# Substitutions in a minibinder against a lytic transglycosylase domain

The site posed a mixed chemical problem: a binder had to cover hydrophobic side chains, accommodate the charges beside them, and meet loops whose backbone offered hydrogen bonds. It belonged to a lytic transglycosylase domain-containing protein from Gammaproteobacteria, and the starting design was a helical minibinder of 76 residues.

Target sequence: MDMQQRLAHFLADPAERLDLLTRVHQQASELNLPPELVLSVIEVESTFDRYAISRVGAQGLMQVMPFWKDEIGRGDDNLTDTPTNLRYGCHILRFYLDREHQNLNRALAAYNGSSGSLRYPNKVRAAWENHWRTAPLDW

Starting binder: METERERRIREEVVKRLPKKMEYVKRIAEENGITDEREIRRLVSNALYNVFKELSKKYGVPVIFVWHAFMSYLNSQ

Modelled complex:
């Protein structure tokens, strides 16, 4: 299954798709995350709109809240810059996975700020199952 | 289950929000900012300042204040 073709539903420019897939793969690999999980989070958070900003100020592809700049980055970082946003989002996801002892549902709920609810985890897992998985899920 | 500390912090965030939103609106108007994305950046900065203030007041990480705030939003 060609990830370029799957991503075309969201991004029309082939060069942009290749750049995004390359960066997702790099960041996910560095942090021992499935790239398909990261793509699923991006879909649910922003539908691949790198300029998305929520009503409470979450920014970019992975909808990173700016307070994370003081936790894991620098205050002058631009969270709508794709490489920067992916670095933050993947680190945050890894942080919650480790804190929740690799429990994906709890980590995803915490990522979204909705601990105790399966609504967000179910959305991400549905995106993974329906759009991004390349093999049977073992998560 | 929300602890007493989480509840106090959540209530303080909620109490400070209206004035911060009014400030954001005033700044946007004064600077001719009409783009919704840029207004949301101003909101984000205002919220972050509230989180930092309460983090310092209660001796907790900013992330703890954010989680307390998000539990309020999710209960609306």
């Amino acid at each position: 299954m060609d990830m370029q073709q799957r991503l075309a539903h969201f991004l029309a420019d082939p060069a942009e798709r290749l750049d995004l897939l390359t960066r997702v793969h790099q960041q996910a690999s560095e942090l021992n995350l499935p790239p398909e999980l990261v793509l699923s989070v991006i879909e649910v958070e922003s539908t691949f709109d790198r300029y998305a900003i929520s009503r409470v100020g979450a920014q970019g592809l992975m909808q990173v809240m700016p307070f994370w700049k003081d936790e894991i980055g620098r205050g002058d970082d631009n969270l709508t810059d794709t490489p920067t946003n992916l670095r933050y989002g993947c680190h945050i996801l890894r942080f919650y996975l480790d804190r929740e002892h690799q429990n994906l549902n709890r980590a995803l709920a915490a990522y979204n700020g909705s601990s105790g609810s399966l609504r967000y985890p179910n959305k991400v897992r549905a995106a993974w199952e329906n759009h991004w998985r390349t093999a049977p899920l073992d998560w | 289950m929300e602890t007493e500390r989480e509840r106090r912090i959540r209530e303080e965030v909620v109490k400070r929000l209206p004035k911060k939103m009014e400030y954001v609106k005033r700044i946007a108007e004064e600077n001719g900012i009409t783009d919704e994305r840029e207004i949301r950046r101003l909101v984000s900065n205002a919220l972050y300042n509230v989180f930092k203030e309460l983090s310092k007041k209660y001796g907790v990480p900013v992330i703890f204040v954010w989680h307390a705030f998000m539990s309020y939003l999710n209960s609306q």

All structures and binding changes were computed rather than measured, and reflected how a structure prediction model judged each variant's interface. Each candidate was built on and compared with the reference, the best design up to that point.

## R37F/V62K

In the binder's second helix, Arg37 formed a salt bridge with target Asp49 and lay against target Tyr51. Val62, in its third helix, touched target Phe67. Substituting phenylalanine and lysine, respectively, was predicted to boost binding, and this candidate became the reference.

Phe37 met target Ile53 and Thr80, while Lys62 kept the Phe67 contact and paired with target Asp70. Binder Phe51 and Phe69 also engaged target Phe67 and Val56, respectively. Lysine plausibly suited a spot where an aromatic ring bordered an acid, although neither substitution was tested alone.

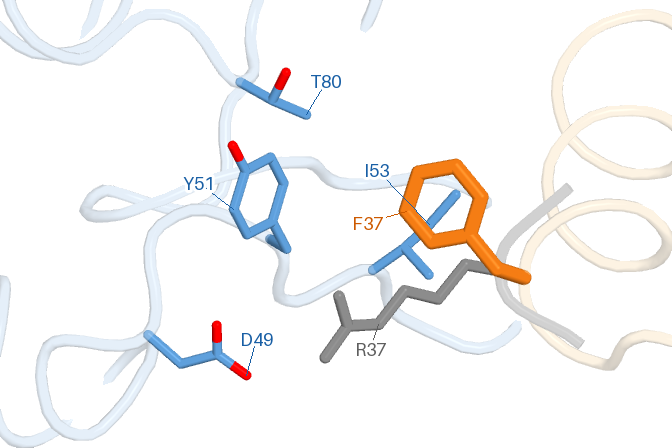
R37F beside target Asp49, Tyr51, Ile53 and Thr80, with the old side chain gray, the new one orange and target residues blue. In every panel, a dashed line is a polar contact in that particular model; some don't hold up in repeat predictions, and the text doesn't count them.

## K52R/W66F/L73V

Binder Lys52, in the second helix, had no consistent partner. In the third, Trp66 rested against target Met65, Phe67, Asn112 and Gly113, and Leu73 grazed target Val56. With arginine, phenylalanine and valine in these places, the modelled interface improved, and all three were carried forward.

Arg52 formed a salt bridge with target Asp70, Phe66 retained the tryptophan's partners except Asn112, and Val73 made no lasting contact. Binder Ser44 gained hydrogen bonds to target Gln59 and the Gly57 backbone. The added charge pair or closer seating around a smaller ring may have helped, but their effects could not be separated.

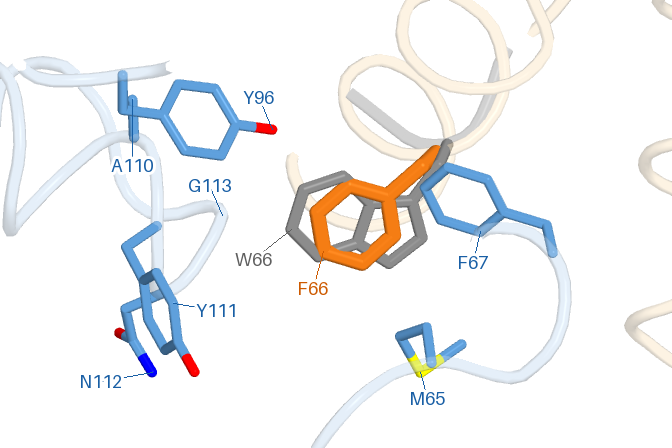
W66F among target residues including Met65, Phe67, Asn112 and Gly113.

## V43F/R52D

Two second-helix residues changed: Val43, which brushed target Arg55, became phenylalanine, and Arg52, paired with target Asp70, became aspartate. The candidate came out far behind in the prediction and was dropped.

Phe43 reached target Val56, but Asp52 found no partner, and binder Lys62 lost its salt bridge with target Glu71. Placing a carboxylate near the target's acids was a likely cause, though the bulk at position 43 may have contributed.

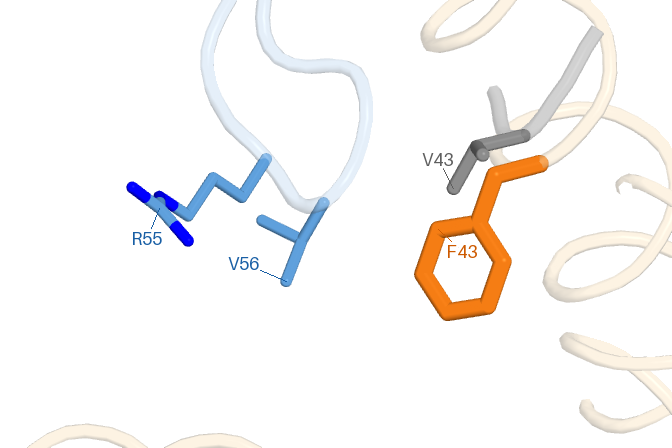
V43F next to target Arg55 and Val56.

## R40Y

Tyrosine replaced second-helix Arg40, which hydrogen-bonded to the backbone of target Ile53, touched Ile53 and Ser54, and sat near the like charge of target Arg55. This design was expected to be a much weaker binder, so the reference stood.

Tyr40 lay along target Ile53, Ser54 and Arg55 without the backbone bond, and binder Ser44 lost its hydrogen bonds too. The rigid ring probably disturbed the fit against this loop, outweighing any relief of charge repulsion.

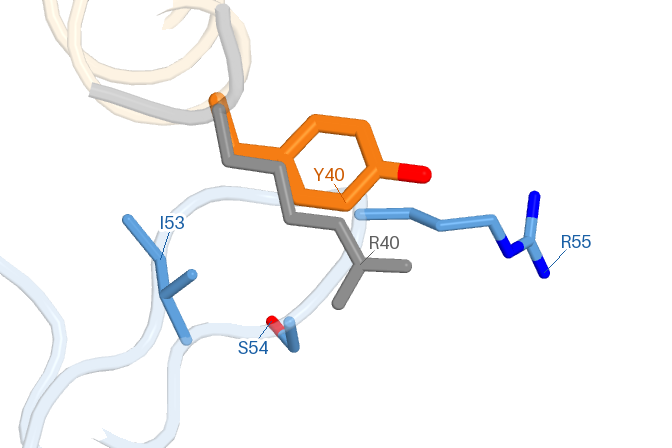
R40Y with target Ile53, Ser54 and Arg55.

## F37H

Binder Phe37, which leaned on target Ile53, was changed to histidine. The result was predicted to bind better and became the reference.

His37 preserved that contact and added a hydrogen bond to the backbone of target Tyr51, while binder Tyr48 gained contact with target Lys69. The imidazole apparently served both as a flat packing surface and as a polar partner for the loop.

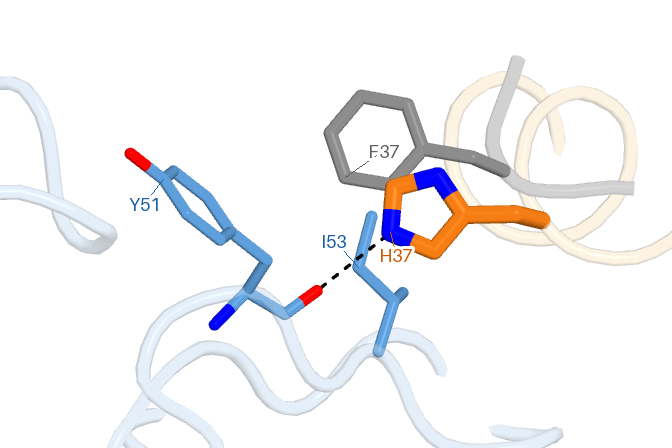
F37H alongside target Tyr51 and Ile53.

## S44F

Ser44, in the second helix, sat against target Gly57 and hydrogen-bonded to its backbone and to target Gln59. With phenylalanine there, the modelled interface deteriorated sharply, and serine stayed.

The binder could not be placed reliably, leaving its new contacts unknown. A phenyl ring cannot replace the hydroxyl's bonds, and it was probably too large for such a close approach to the backbone.

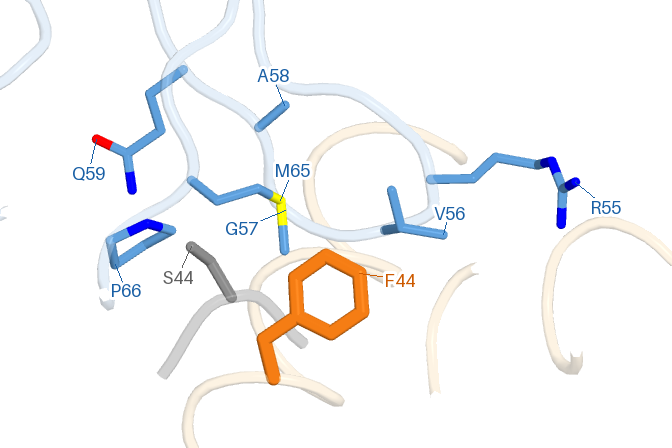
S44F laid onto the earlier design's pose, near target Val56, Gly57, Gln59 and Met65.

## F51Y/N74I

The binder's second-helix Phe51 contacted target Met65 and Phe67, and its third-helix Asn74 hydrogen-bonded to the backbone of target Gly113. Changing them to tyrosine and isoleucine was predicted to diminish binding greatly, and neither was kept.

No dependable arrangement of the complex emerged. A hydroxyl introduced into a nonpolar contact, the removal of a hydrogen-bonding amide, or both could have been responsible.

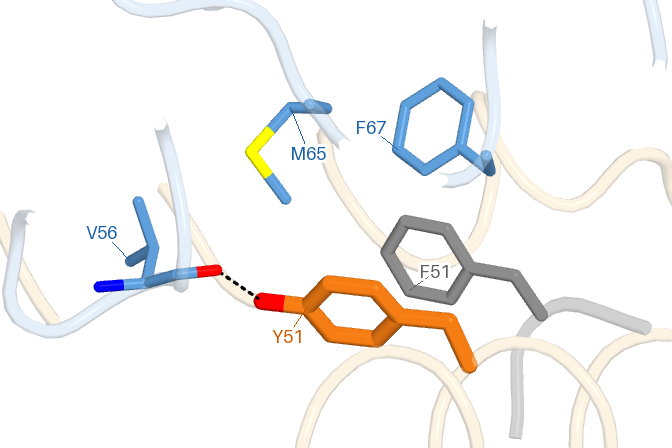
F51Y near target Val56, Met65 and Phe67.

## M70L

Leucine took the place of third-helix Met70, which lay over target Gly113. The prediction put this candidate far behind, and the reference was unchanged.

Its position on the target was uncertain, so contacts offered no explanation. Perhaps slender, flexible methionine fitted against the glycine in a way that branched leucine could not.

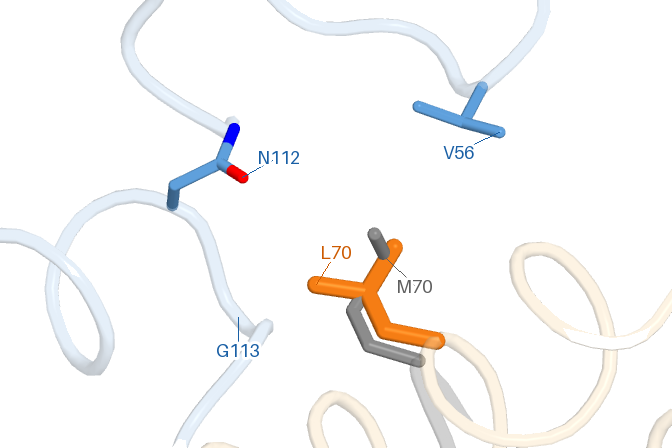
M70L with target Val56, Asn112 and Gly113.

## L47Y/K62L/N74Y

Second-helix Leu47 touched target Val56, Lys62 lay on target Phe67 and paired with Asp70 and Glu71, and Asn74 bonded to the target Gly113 backbone. Carrying tyrosine, leucine and tyrosine at these positions, the design was predicted to bind much worse and was set aside.

Tyr47 still met target Val56, and Tyr74 hydrogen-bonded to target Asn112 while touching Gly113 and Ser114. Leu62 preserved the packing but could form no salt bridges. Their loss was a plausible cause, confounded by the two added rings.

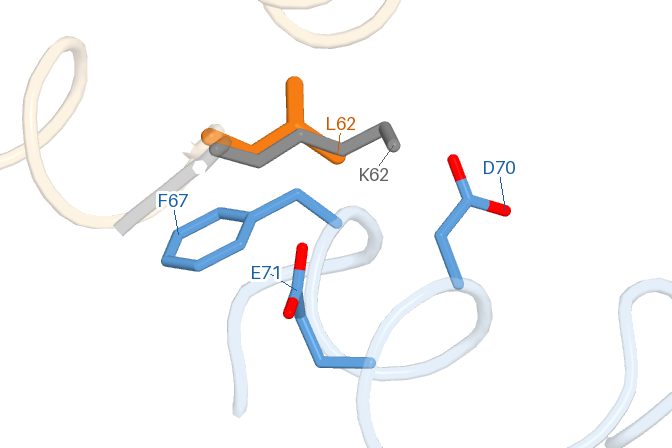
K62L beside target Phe67, Asp70 and Glu71.

## R40W/H67I

Binder Arg40 bonded to the target Ile53 backbone and ran along Ile53, Ser54 and Arg55. Third-helix His67 hydrogen-bonded to target Tyr96 and packed against it and Ala110. When they became tryptophan and isoleucine, the modelled interface deteriorated severely, and the pair was discarded.

The prediction gave no trustworthy binding geometry. Tryptophan may have repeated tyrosine's difficulty at position 40, and isoleucine lacked a polar group for target Tyr96.

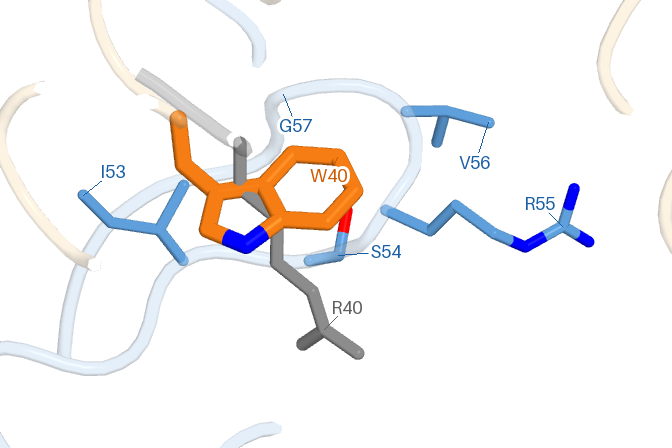
R40W by the target loop from Ile53 to Gly57.

## R40N

The same Arg40, lying along the target loop and bonded to its Ile53 backbone, was next shortened to asparagine. This candidate came out ahead in the prediction and took over as the reference.

Asn40 held the backbone bond and the contacts with target Ile53 and Ser54 but no longer touched Arg55. Binder Leu47 lost contact with target Val56. A compact neutral amide seemed to preserve the bond that tyrosine had lost while avoiding arginine's charge repulsion.

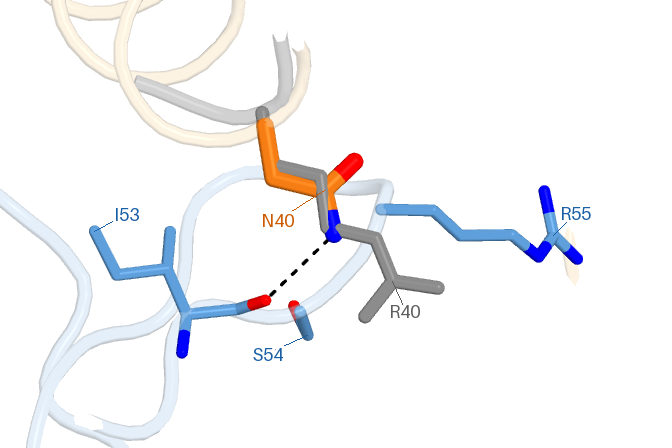
R40N alongside target Ile53, Ser54 and Arg55.

## Y48H

Second-helix Tyr48 spanned target Pro66, Phe67, Lys69 and Asp70, and hydrogen-bonded to Asp70. The histidine variant was expected to be a weaker binder, so tyrosine remained.

His48 kept the hydrogen bond and still met target Pro66 and Phe67, but no longer packed against Lys69 or Asp70. This suggested that tyrosine's reach across the target helix mattered beyond its polar bond.

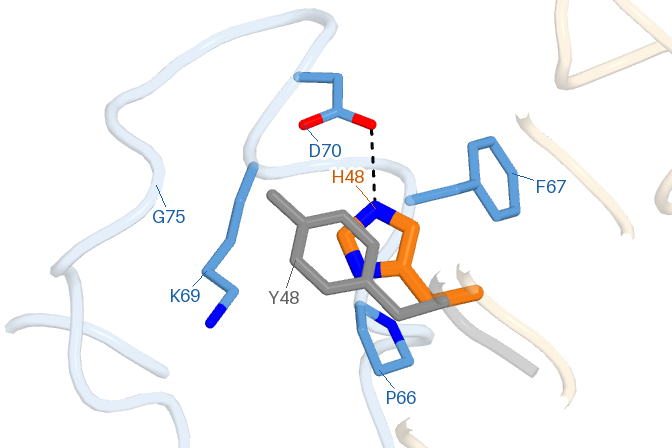
Y48H with target Pro66, Phe67, Lys69 and Asp70.

## F51Y

Binder Phe51, seated against target Met65 and Phe67, was now changed to tyrosine alone. Predicted binding diminished steeply, and the substitution was not retained.

Again the complex could not be modelled with confidence. The added hydroxyl was enough by itself, probably because it crowded a hydrophobic contact or was buried without a partner.

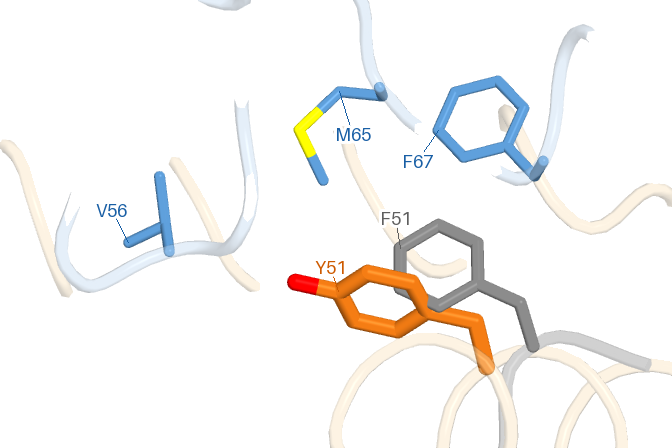
F51Y beside target Val56, Met65 and Phe67.

## H37R/N74H

Binder His37 touched target Ile53 and bonded to the target Tyr51 backbone, while binder Asn74 bonded to the target Gly113 backbone. With arginine restored at 37 and histidine at 74, the candidate was predicted to bind worse, and the reference held.

Arg37 kept histidine's contacts, packed against target Tyr51 and regained the salt bridge with target Asp49. His74 bonded to the backbones of target Asn112 and Gly113 and touched Ser114. These richer contacts did not explain the decline.

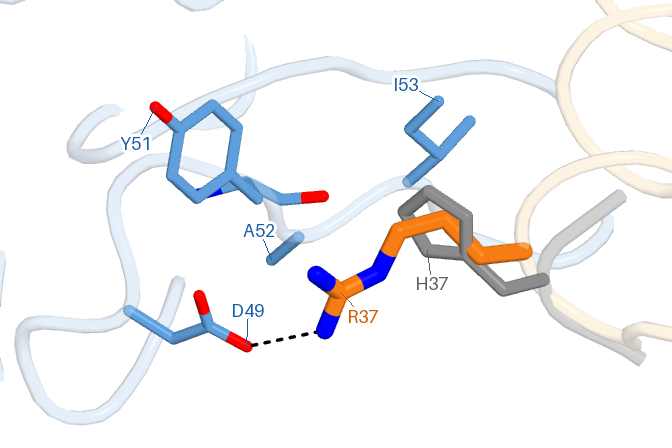
H37R among target Asp49, Tyr51, Ala52 and Ile53.

## K56R/S71P

Second-helix Lys56, which had no regular target partner, became arginine, and third-helix Ser71, which skimmed target Gly113, became proline. The pair came out behind in the prediction and was left out.

Neither position's contacts changed, but binder Tyr48 lost target Pro66 and Lys69, and binder Arg52 lost its salt bridge with target Asp70. Proline, which lacks a backbone amide hydrogen, may have distorted the helix and shifted the binder, though it was not tested separately.

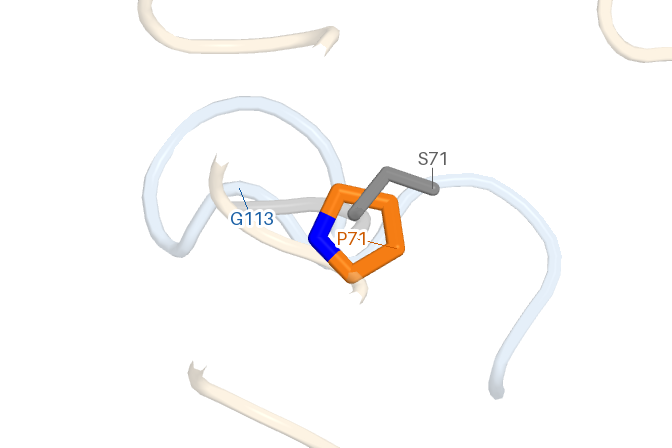
S71P near target Gly113.

## N74H

Histidine alone replaced binder Asn74, the hydrogen-bond partner of the target Gly113 backbone. The modelled interface deteriorated greatly, and asparagine was retained.

His74 touched target Ser114 without that bond. Binder Tyr48 again lost target Pro66 and Lys69, and Arg52 its salt bridge. Since histidine had made backbone bonds alongside Arg37, with a milder decline, its fit probably depended on how the whole binder was seated.

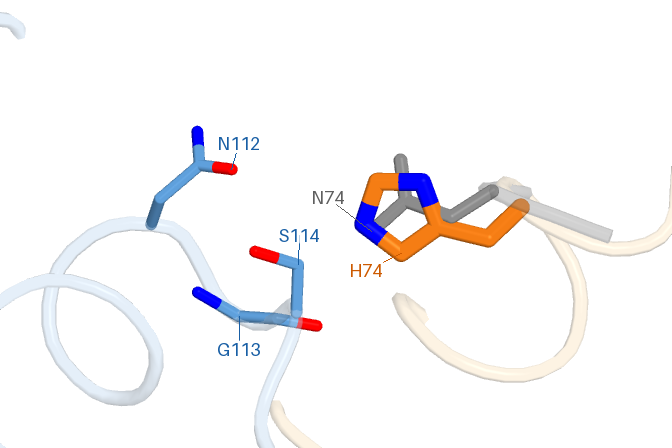
N74H next to target Asn112, Gly113 and Ser114.

## The resulting design: R37H/R40N/K52R/V62K/W66F/L73V

The best design was the reference established by R40N. It was predicted to bind far better than the starting design, with a confidently modelled interface.

Final binder: METERERRIREEVVKRLPKKMEYVKRIAEENGITDEHEINRLVSNALYNVFRELSKKYGVPKIFVFHAFMSYVNSQ

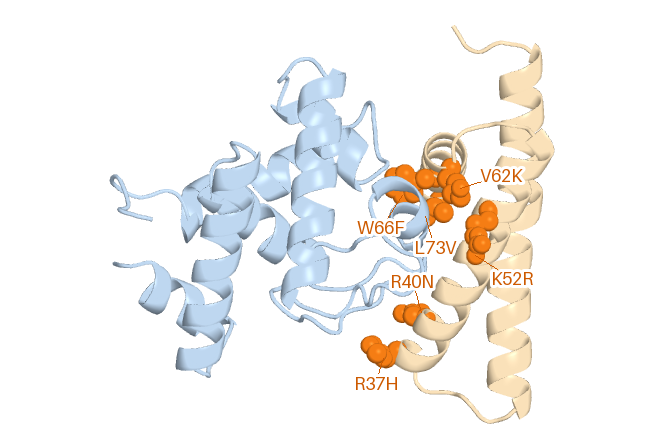
The whole final complex, with the target pale blue, the binder pale orange and side chains that differ from the start as orange spheres.

## What the predictions favored

Along the target loop from Tyr51 to Gln59, the predictions favored compact polar side chains that bonded to backbone: binder His37, Asn40 and Ser44. Around target Met65 and Phe67 they favored aromatic rings, with tyrosine at binder position 48 and phenylalanine at 51 and 66. Binder Arg52 and Lys62 supplied positive charge opposite target Asp70 and Glu71, although these, like Phe66, were assessed only in combined substitutions.

The third helix completed the interface, with hydrophobic Ile63 against target Trp68, Phe95 and Tyr96, polar His67 bonded to Tyr96, and flexible Met70 and the Asn74 amide at target Gly113.

The predictions argued most clearly against large rings at binder positions 40 and 44, a hydroxyl at 51, leucine at 70 and histidine at 74. Combined substitutions also cautioned against removing the positive charges at 52 and 62 or placing proline in the third helix. Overall, matching size and polarity to the local surface appeared to matter more than adding contacts.